The target is an aminoglycoside phosphotransferase domain-containing protein from Micrococcales.

Target sequence: MDGPLDGGDMNRVEREGDTVTRDAGPWTPTVRRWMRHLALTGVEGIPQPLGIEGGRERLAFMHGDVAVYPLPCWIWADDVLAQAGRRLRELHDASIGFALDGAVWQSVAKVPSEVICHNDFAPHNLVFADGRLTGVIDMDMASPGPRIWDLAYLATRAVPLSGSAQDGAPGMDDARRRVALLLDAYGSDATWADVLRVAILRLHDLADISLAKADELGKPHLRDDAAYYSADAAFLRGILDAERAHPGPA

Starting minibinder sequence: MELTEFELFEYYMDKGVAEFLKKKEEAEEKGISLKELRKIFYELQKDFFKENFPKYMDEFEDLWLNP

This is the structural model for those sequences.
């Protein structure tokens, strides 16, 4: 149960029947306003807040299948990736116009602030029922940023874009096709190179966060997470550099 | 343990959203838009929130009238 693929130690979540409880933080009122905004504008499958008491937030439990590591084979279906892309677009579009005045976010906002990024939009935070994406969970890391910040992270986990992808995952020989599928499902005019460049930046950001948290929280396994992110950033950098040195035929 | 004013406000806001979501499917079947349904829920709740949570009325109105 090592590394960033085991769900992380940054979130303490307890389930009691149909209710989930978790620690509230300074960002919690903002995230609750955002989740209510999503619900009232018609976005489906957002965790339903049930209240805050004594520094603990309660949410309705979201029933369904959540992929846990090692990821099951069904996660790699093209249709699953397309569903994720479409849902991310819906989430992003619904965030336009949300009042940011006085907002407090757990994650550092990124420029340009086009949308509210989920910042952990990946298979382990998607809920499925009967092959259909029915929910998105774990909104606590949300913050303003560019659309491609979330898209690139999703690509690293769901395409995937990794030098250490698990057995059975699509290989890098299929990655260009799957990134194009994701971008088309989302409706983005970003290029393959754009996704790789931002994925590298995202991975370095995650490595830096993991190192800082390892020291702050006294959790040395987060240094292993940082090494994982740095290794994938170097791997993707190598691909990008090779493509610049060896452009395809005209 | 008794809830603070903030915790009570959050509880009733959450309750209102829960009731909205319960009515959403029926409203769509009857051709009532989400905007119309939000206005109905605003009218149903506004006096309660004004009386009990006056300092939070801007947040209440932002959600129900201007999401």
């Amino acid at each position: 149960m090592d590394g960033p693929l085991d769900g992380g130690d940054m979130n303490r979540v307890e389930r009691e029947g149909d209710t989930v409880t978790r620690d509230a933080g300074p960002w919690t009122p903002t995230v609750r306003r955002w989740m209510r905004h999503l619900a009232l504008t018609g976005v489906e499958g957002i965790p339903q807040p049930l209240g805050i008491e004594g520094g603990r937030e309660r949410l309705a439990f979201m029933h369904g299948d959540v992929a846990v590591y090692p990821l099951p084979c069904w996660i790699w279906a093209d249709d699953v990736l397309a569903q994720a892309g479409r849902r991310l677009r819906e989430l992003h579009d619904a965030s336009i116009g949300f009042a940011l005045d006085g907002a407090v976010w757990q994650s550092v906002a990124k420029v340009p602030s086009e949308v509210i990024c989920h910042n952990d939009f990946a298979p382990h935070n998607l809920v499925f029922a009967d092959g259909r994406l029915t929910g998105v969970i774990d909104m606590d890391m949300a913050s303003p940023g560019p659309r491609i910040w979330d898209l690139a992270y999703l690509a690293t986990r769901a395409v995937p874009l990794s030098g250490s992808a698990q057995d059975g995952a699509p290989g890098m020989d299929d990655a260009r096709r799957r990134v194009a599928l994701l971008l088309d499902a989302y409706g983005s005019d970003a290029t393959w190179a754009d996704v790789l460049r931002v994925a590298i930046l995202r991975l370095h950001d995650l490595a830096d966060i993991s190192l800082a948290k390892a020291d702050e929280l006294g959790k040395p396994h987060l240094r292993d997470d940082a090494a994982y992110y740095s290794a994938d950033a170097a791997f993707l950098r190598g691909i990008l550099d090779a493509e610049r040195a060896h452009p395809g035929p005209a | 343990m008794e809830l603070t004013e903030f915790e009570l406000f959050e509880y009733y806001m959450d309750k209102g959203v829960a009731e909205f979501l319960k009515k959403k499917e029926e409203a769509e079947e009857k051709g009532i838009s989400l905007k119309e349904l939000r206005k109905i829920f605003y009218e149903l709740q506004k006096d309660f929130f004004k009386e009990n949570f006056p300092k939070y009325m801007d947040e209440f109105e932002d959600l129900w009238l201007n999401p």

All structures and binding effects described here come from computational prediction, and none has been measured.

The first trial puts tyrosine in place of the binder's C-terminal Pro67, which rests against the target's Thr41. The variant is predicted to bind about as well as the starting design, which remains the baseline. Tyr67 finds no lasting contact, while the binder's Glu10 picks up one with target Ile52. The Thr41 contact therefore looks dispensable.

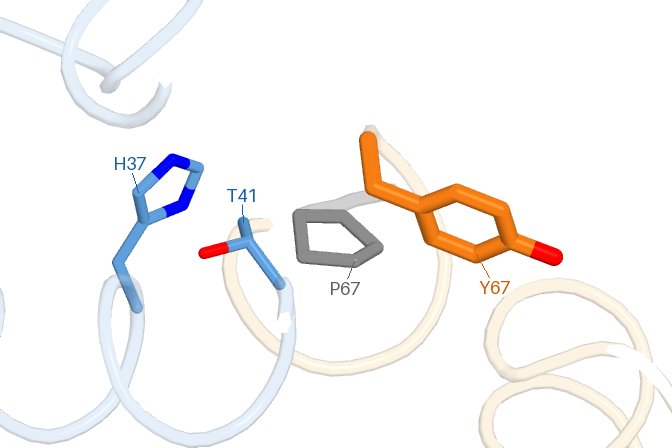
Tyrosine in place of Pro67 near target His37 and Thr41, with the old side chain gray, the new one orange and target residues blue. Dashes in these pictures mark polar contacts in a single prediction; a bond that most other predictions lack is treated as absent in the text.

Trial 2 has histidine in place of Leu34, a residue in the binder's second helix that only grazes target Leu40, Thr41 and Gly42. This gives a poorer predicted binder. His34 still brushes Leu40 and Gly42, and the binder's Pro67 comes away from Thr41. Such small changes explain little, though a polar ring may fit this edge of the binder less well than leucine.

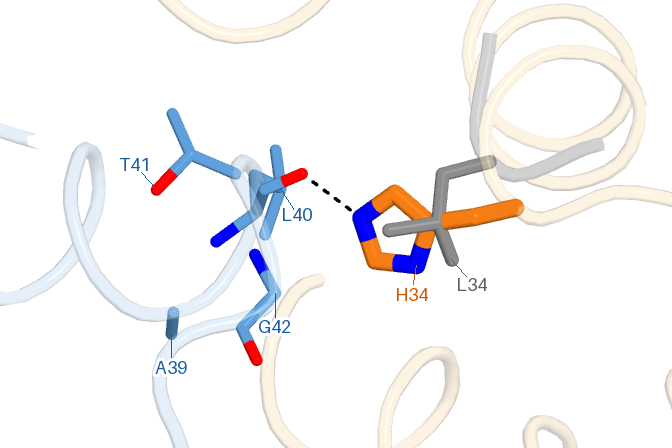
Histidine in place of Leu34, with target Ala39, Leu40, Thr41 and Gly42.

Trial 3 tries lysine in place of Glu10, in the binder's first helix. The glutamate forms salt bridges with target Arg32 and Arg36, plus a backbone hydrogen bond with Arg36. Predicted binding is far worse. Lys10 holds no steady contact and the binder adopts a different pose, probably because a positive charge cannot take over the pairing with two arginines and is repelled by them.

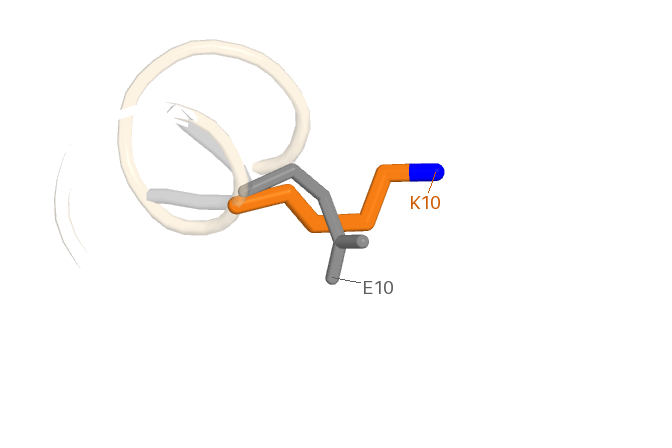
Lysine in place of Glu10, with the old binder laid onto the new pose and no target residue near enough to draw.

Trial 4 combines tryptophan in place of Arg38 with valine in place of Leu63. The binder's Arg38, in the second helix, lies against target Leu40 and hydrogen-bonds to its backbone; Leu63, in the third, packs against target Arg36 and Leu40. The pair is inferior by the score. Trp38 keeps both interactions and adds Thr41, but Val63 hardly reaches its partners. The binder's Glu59 also stops packing against target Arg33, and Pro67 shifts from Thr41 to Leu40. Looser packing around the shorter valine is a plausible cause, although neither substitution is tested alone.

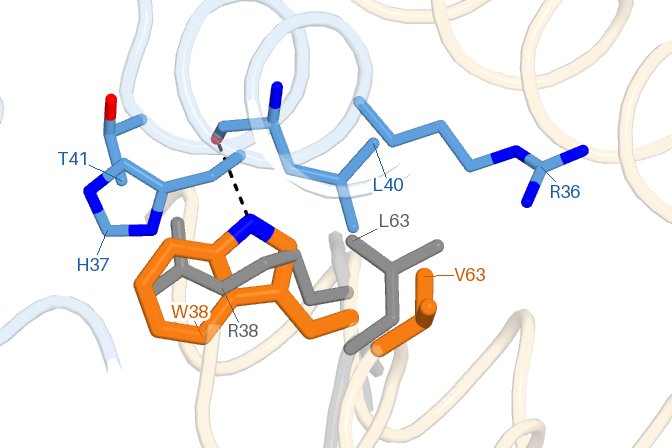
Tryptophan in place of Arg38 and valine in place of Leu63, with target Arg36, His37, Leu40 and Thr41.

In trial 5 the binder takes leucine in place of Glu7 and glutamate in place of Leu63. Glu7, in the first helix, sits against target Ile52 and Glu53 and hydrogen-bonds to the backbone of Gly54, while Leu63 covers Arg36 and Leu40. The result is a much poorer predicted binder, with no reliable bound arrangement. Either change could be responsible: a leucine side chain cannot hydrogen-bond, and glutamate brings a charge up to the nonpolar Leu40.

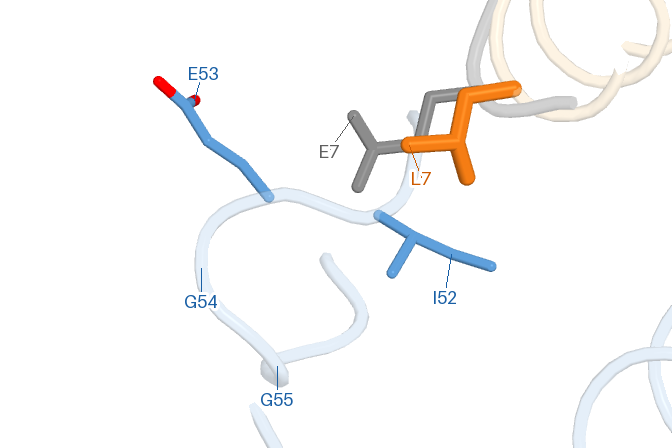
Leucine in place of Glu7, with target Ile52, Glu53, Gly54 and Gly55.

Trial 6 places glutamine in place of Ala18, a first-helix residue that just skims target Gln48. This variant is predicted to bind better and becomes the baseline. Gln18 hydrogen-bonds to the backbone of target Pro49. Its longer, polar side chain apparently bridges a gap that alanine's methyl group leaves open.

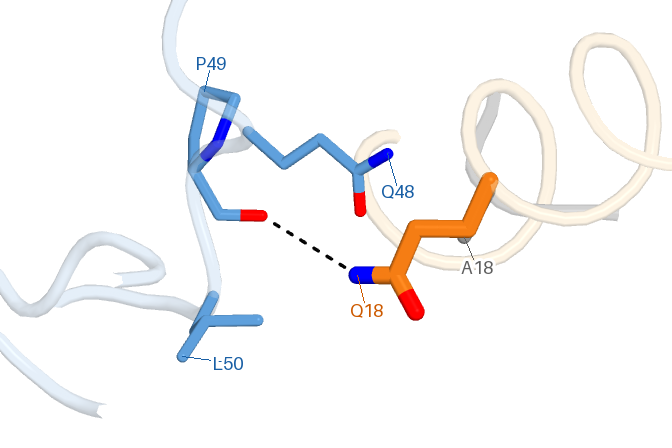
Glutamine in place of Ala18, with target Gln48, Pro49 and Leu50.

Trial 7 pairs tryptophan in place of Glu10 with lysine in place of Tyr11. The glutamate is the binder's link to target Arg32 and Arg36, and the neighboring tyrosine lightly touches target Leu50. By the score, the variant is inferior to the baseline. The binder docks differently, with Trp10 against target Lys110, Trp149 and Leu201 and hydrogen-bonded to the Val111 backbone, while Lys11 has no stable partner. Losing the salt bridges may release the binder from its site, and the new contacts do not appear to make up for it.

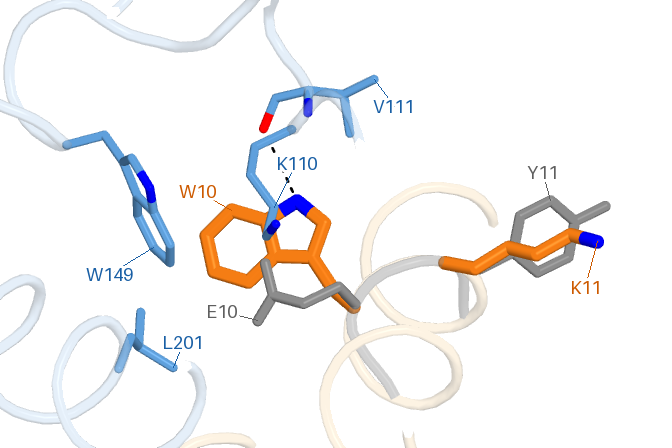
Tryptophan in place of Glu10 and lysine in place of Tyr11, with the old binder laid onto the new pose and target Lys110, Val111, Trp149 and Leu201 drawn.

Trial 8 uses isoleucine in place of Glu10 and alanine in place of Arg38, the binder residues that engage the target's arginine pair and Leu40, respectively. It is predicted to bind far worse, and the model settles on no trustworthy pose. Neither new side chain can form the polar interactions of the old one, so two anchors are probably lost together, and their shares cannot be separated.

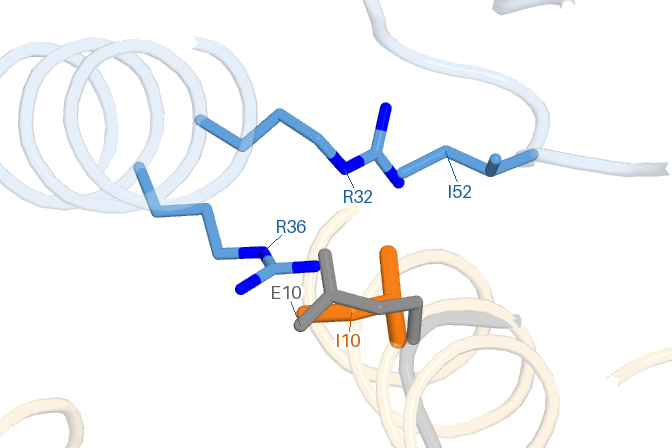
Isoleucine in place of Glu10, with the variant laid onto the earlier design's pose beside target Arg32, Arg36 and Ile52.

Trial 9 has aspartate in place of the binder's Glu5, which makes no regular target contact, and alanine in place of Gln18, which bonds to the target's Pro49 backbone. The outcome is a poorer predicted binder. Asp5 likewise stays clear of the target, and Ala18 is back to skimming Gln48. Since this undoes the gain isolated in trial 6, losing the glutamine is the likelier cause.

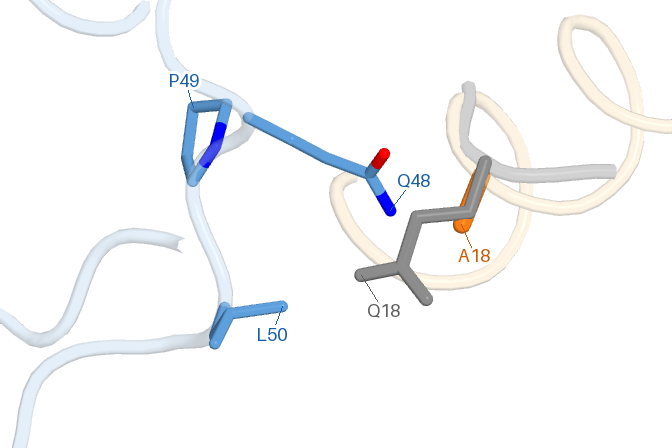
Alanine in place of Gln18, with target Gln48, Pro49 and Leu50.

Trial 10 tests serine in place of the binder's Glu10, the salt-bridge partner of target Arg32 and Arg36. The variant is far inferior by the score. Ser10 manages a hydrogen bond to Arg36, but both salt bridges are gone. Taken with lysine, tryptophan and isoleucine, this suggests that the position needs a negative charge and that a small polar group is not enough.

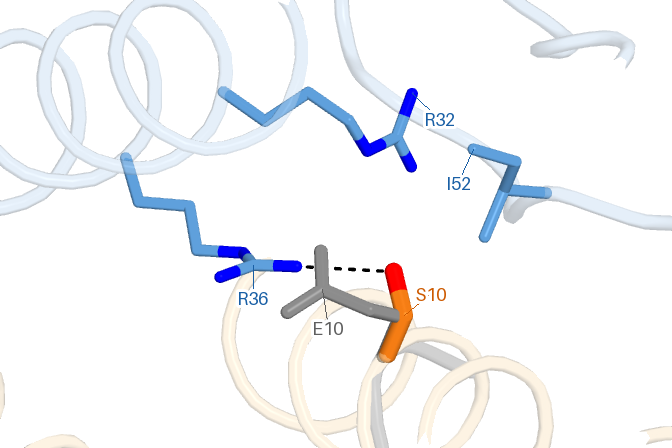
Serine in place of Glu10, with target Arg32, Arg36 and Ile52.

Trial 11 introduces glutamine in place of Asp14, one helical turn along the binder from Glu10. The aspartate pairs with the same two target arginines, packs against Pro49 and Leu50, and hydrogen-bonds to the Gly51 backbone. Binding is predicted to be much worse. Gln14 hydrogen-bonds to Arg36 and the Pro49 backbone and still leans on Pro49, but loses the salt bridges, Leu50 and Gly51. Elsewhere in the binder, Glu10 gains packing against Arg32 and Glu7 loses it against Glu53. A longer, neutral amide seems unable to tie the target's helix and strand together as the compact carboxylate does.

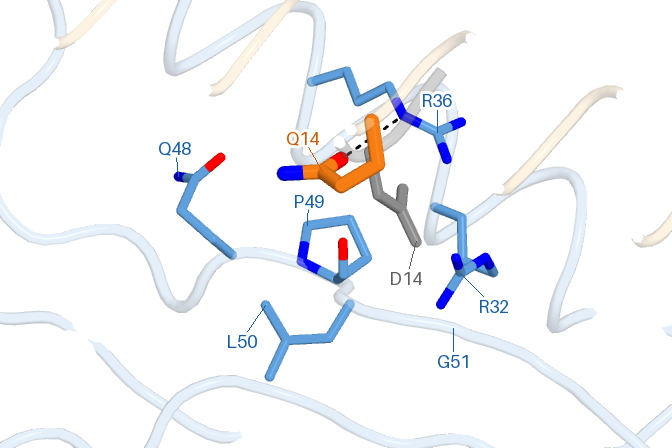
Glutamine in place of Asp14, with target Arg32, Arg36 and Gln48 through Gly51.

Trial 12 brings alanine in place of Val17 and tyrosine in place of Leu63. From the binder's first and third helices, both original residues press on target Arg36 and Leu40. This is a far poorer predicted binder, for which no dependable pose emerges. Shrinking one side chain while enlarging the other may spoil their shared fit, though either alone might be enough.

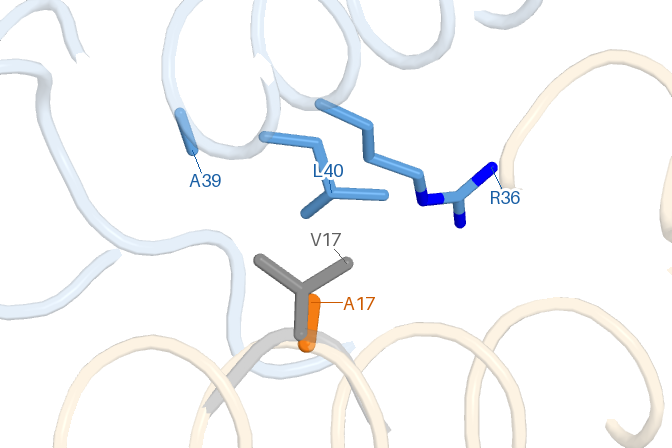
Alanine in place of Val17, with the variant laid onto the earlier design's pose beside target Arg36, Ala39 and Leu40.

Trial 13 makes a single substitution, tryptophan in place of the binder's Leu63, which nestles against target Arg36 and Leu40. The score rates it greatly inferior. Trp63 contacts Arg33, Arg36 and His37 and leaves Leu40. The binder's Leu21 and Pro67 gain contacts with Gln48 and Leu40, but its Phe6 loses Pro29 and Ile52, and Glu10 loses its backbone hydrogen bond. The bulky ring probably nudges the whole binder out of position. With the valine, glutamate and tyrosine variants, this points to a need for a medium-sized nonpolar residue.

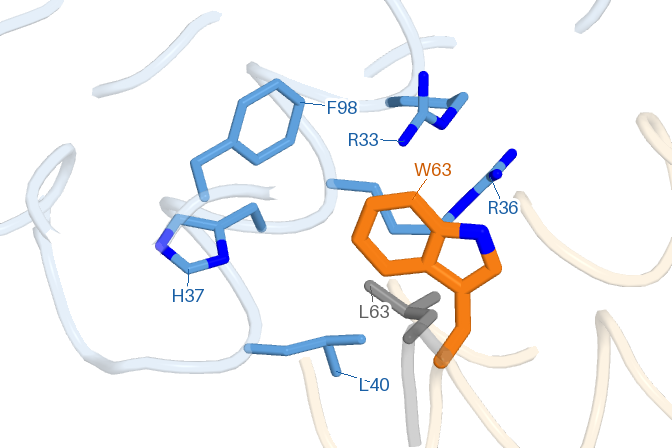
Tryptophan in place of Leu63, with target Arg33, Arg36, His37, Leu40 and Phe98.

In trial 14, proline goes in place of Val17, which meets target Arg36 and Leu40 from the binder's first helix. The variant is predicted to bind worse. Pro17 keeps both contacts and the binder's Lys24 gains one with Gly42, yet Phe6 leaves Ile52, Pro67 leaves Thr41, and Glu10 gives up its backbone hydrogen bond. Proline lacks the amide hydrogen that a helix relies on, so it may distort the helix carrying the main anchors.

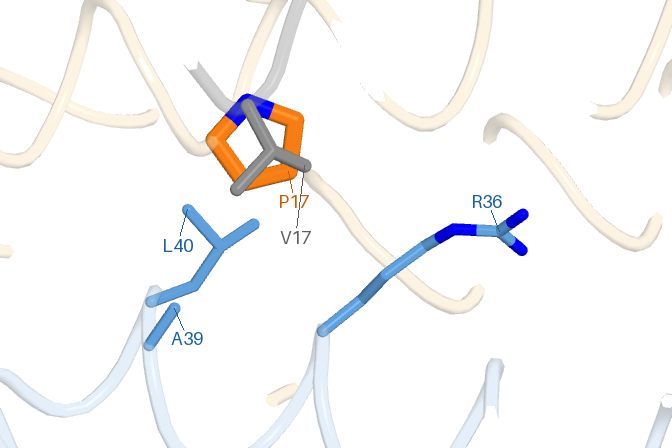
Proline in place of Val17, with target Arg36, Ala39 and Leu40.

Trial 15 puts arginine in place of the binder's Glu7, which lies along target Ile52 and Glu53 and bonds to the Gly54 backbone. It yields a much poorer predicted binder. Arg7 merely brushes Ile52, and the binder's Leu3 and Phe6 lose their contacts with Glu53 and Ile52. A positive charge might look attractive beside Glu53, but no salt bridge forms. What seems to count is a carboxylate that can accept a hydrogen bond from the backbone.

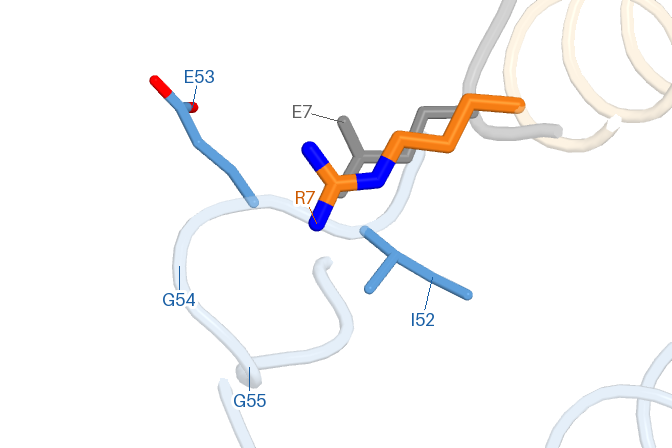
Arginine in place of Glu7, with target Ile52, Glu53, Gly54 and Gly55.

Trial 16 combines leucine in place of Tyr11, which grazes target Leu50, with lysine in place of Leu44, a second-helix binder residue without a consistent target contact. The variant is superior by the score, and both substitutions join Gln18 in the baseline. Leu11 touches Leu50 just as lightly and Lys44 has no steady partner, so the contacts do not explain the gain. It may arise within the binder itself, and it cannot be credited to either substitution alone.

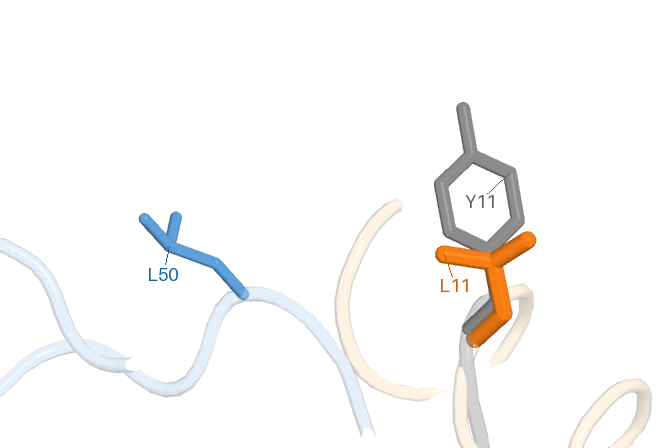
Leucine in place of Tyr11, with target Leu50.

Trial 17 has aspartate in place of Glu7 and glutamine in place of Leu34. In the baseline, the binder's Glu7 engages target Ile52, Glu53 and Gly54, while Leu34 sits at the fringe of Leu40, Thr41 and Gly42. The pair is predicted to bind far worse. Asp7 keeps no steady contact, Gln34 stays at the same fringe, and Pro67 slips off Thr41. Aspartate has the same charge as glutamate but is probably too short to reach Gly54. Gln34 may add to the loss, since histidine there is also unfavorable.

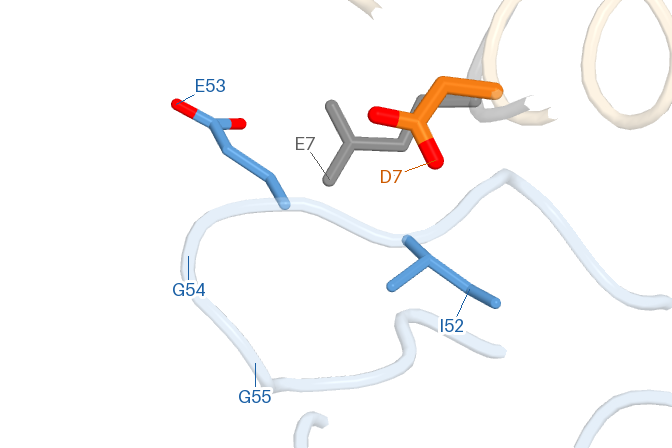
Aspartate in place of Glu7, with target Ile52, Glu53, Gly54 and Gly55.

Trial 18 tries tyrosine in place of the binder's Glu7, again the residue touching target Ile52, Glu53 and the Gly54 backbone. The score finds it far inferior, and the prediction gives no convincing pose. Like leucine, arginine and aspartate, the rigid aromatic side chain presumably lacks glutamate's combination of reach and a strong hydrogen-bond acceptor.

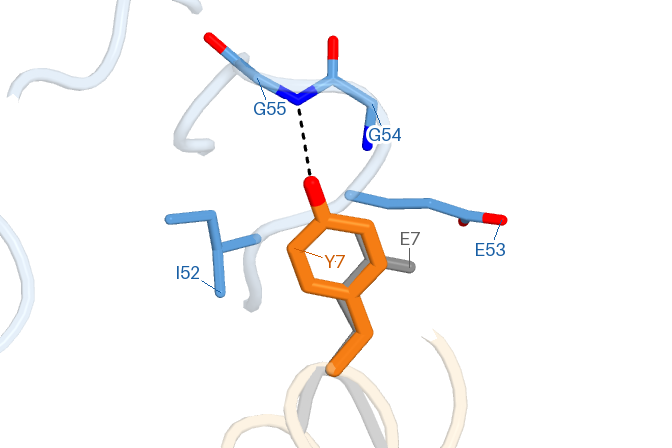
Tyrosine in place of Glu7, with target Ile52, Glu53, Gly54 and Gly55.

The best design overall is the baseline from trial 16, carrying Leu11, Gln18 and Lys44. It is a far better predicted binder than the starting design, and its interface is modelled with confidence. In this model Gln18 packs against target Gln48, so its hydrogen bond to Pro49 in trial 6 should not be taken as a fixed feature.

Final sequence: MELTEFELFELYMDKGVQEFLKKKEEAEEKGISLKELRKIFYEKQKDFFKENFPKYMDEFEDLWLNP

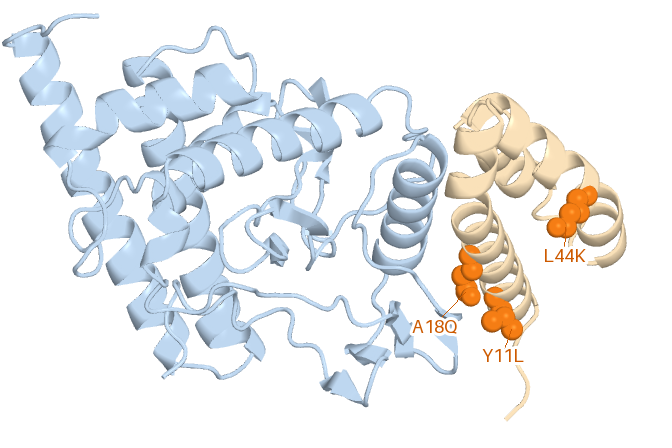
The final complex, with the target pale blue, the binder pale orange and the side chains that differ from the start as orange spheres.

For this target, the predictions favor a binder whose first helix presents three acidic side chains. Glu10 and Asp14 pair with target Arg32 and Arg36, and Glu7 reaches the Gly54 backbone. Every variant that replaces one of them is predicted to bind worse, usually by a wide margin. The other main feature is nonpolar packing around target Leu40 and Arg36, where the binder's Val17 and Leu63 are preferred to the alternatives tried. The binder's Phe20, Arg38 and Trp64 also cover Leu40, and its Lys24 and Glu59 form salt bridges with target Glu44 and Arg36, though none of these is tested individually.

The predicted gains lie outside that core, with glutamine at binder position 18 and the combination of Leu11 and Lys44. The predictions argue against neutralizing or reversing the acidic anchors, shortening Glu7, putting proline at position 17, placing a bulky aromatic at 63, or making position 34 polar.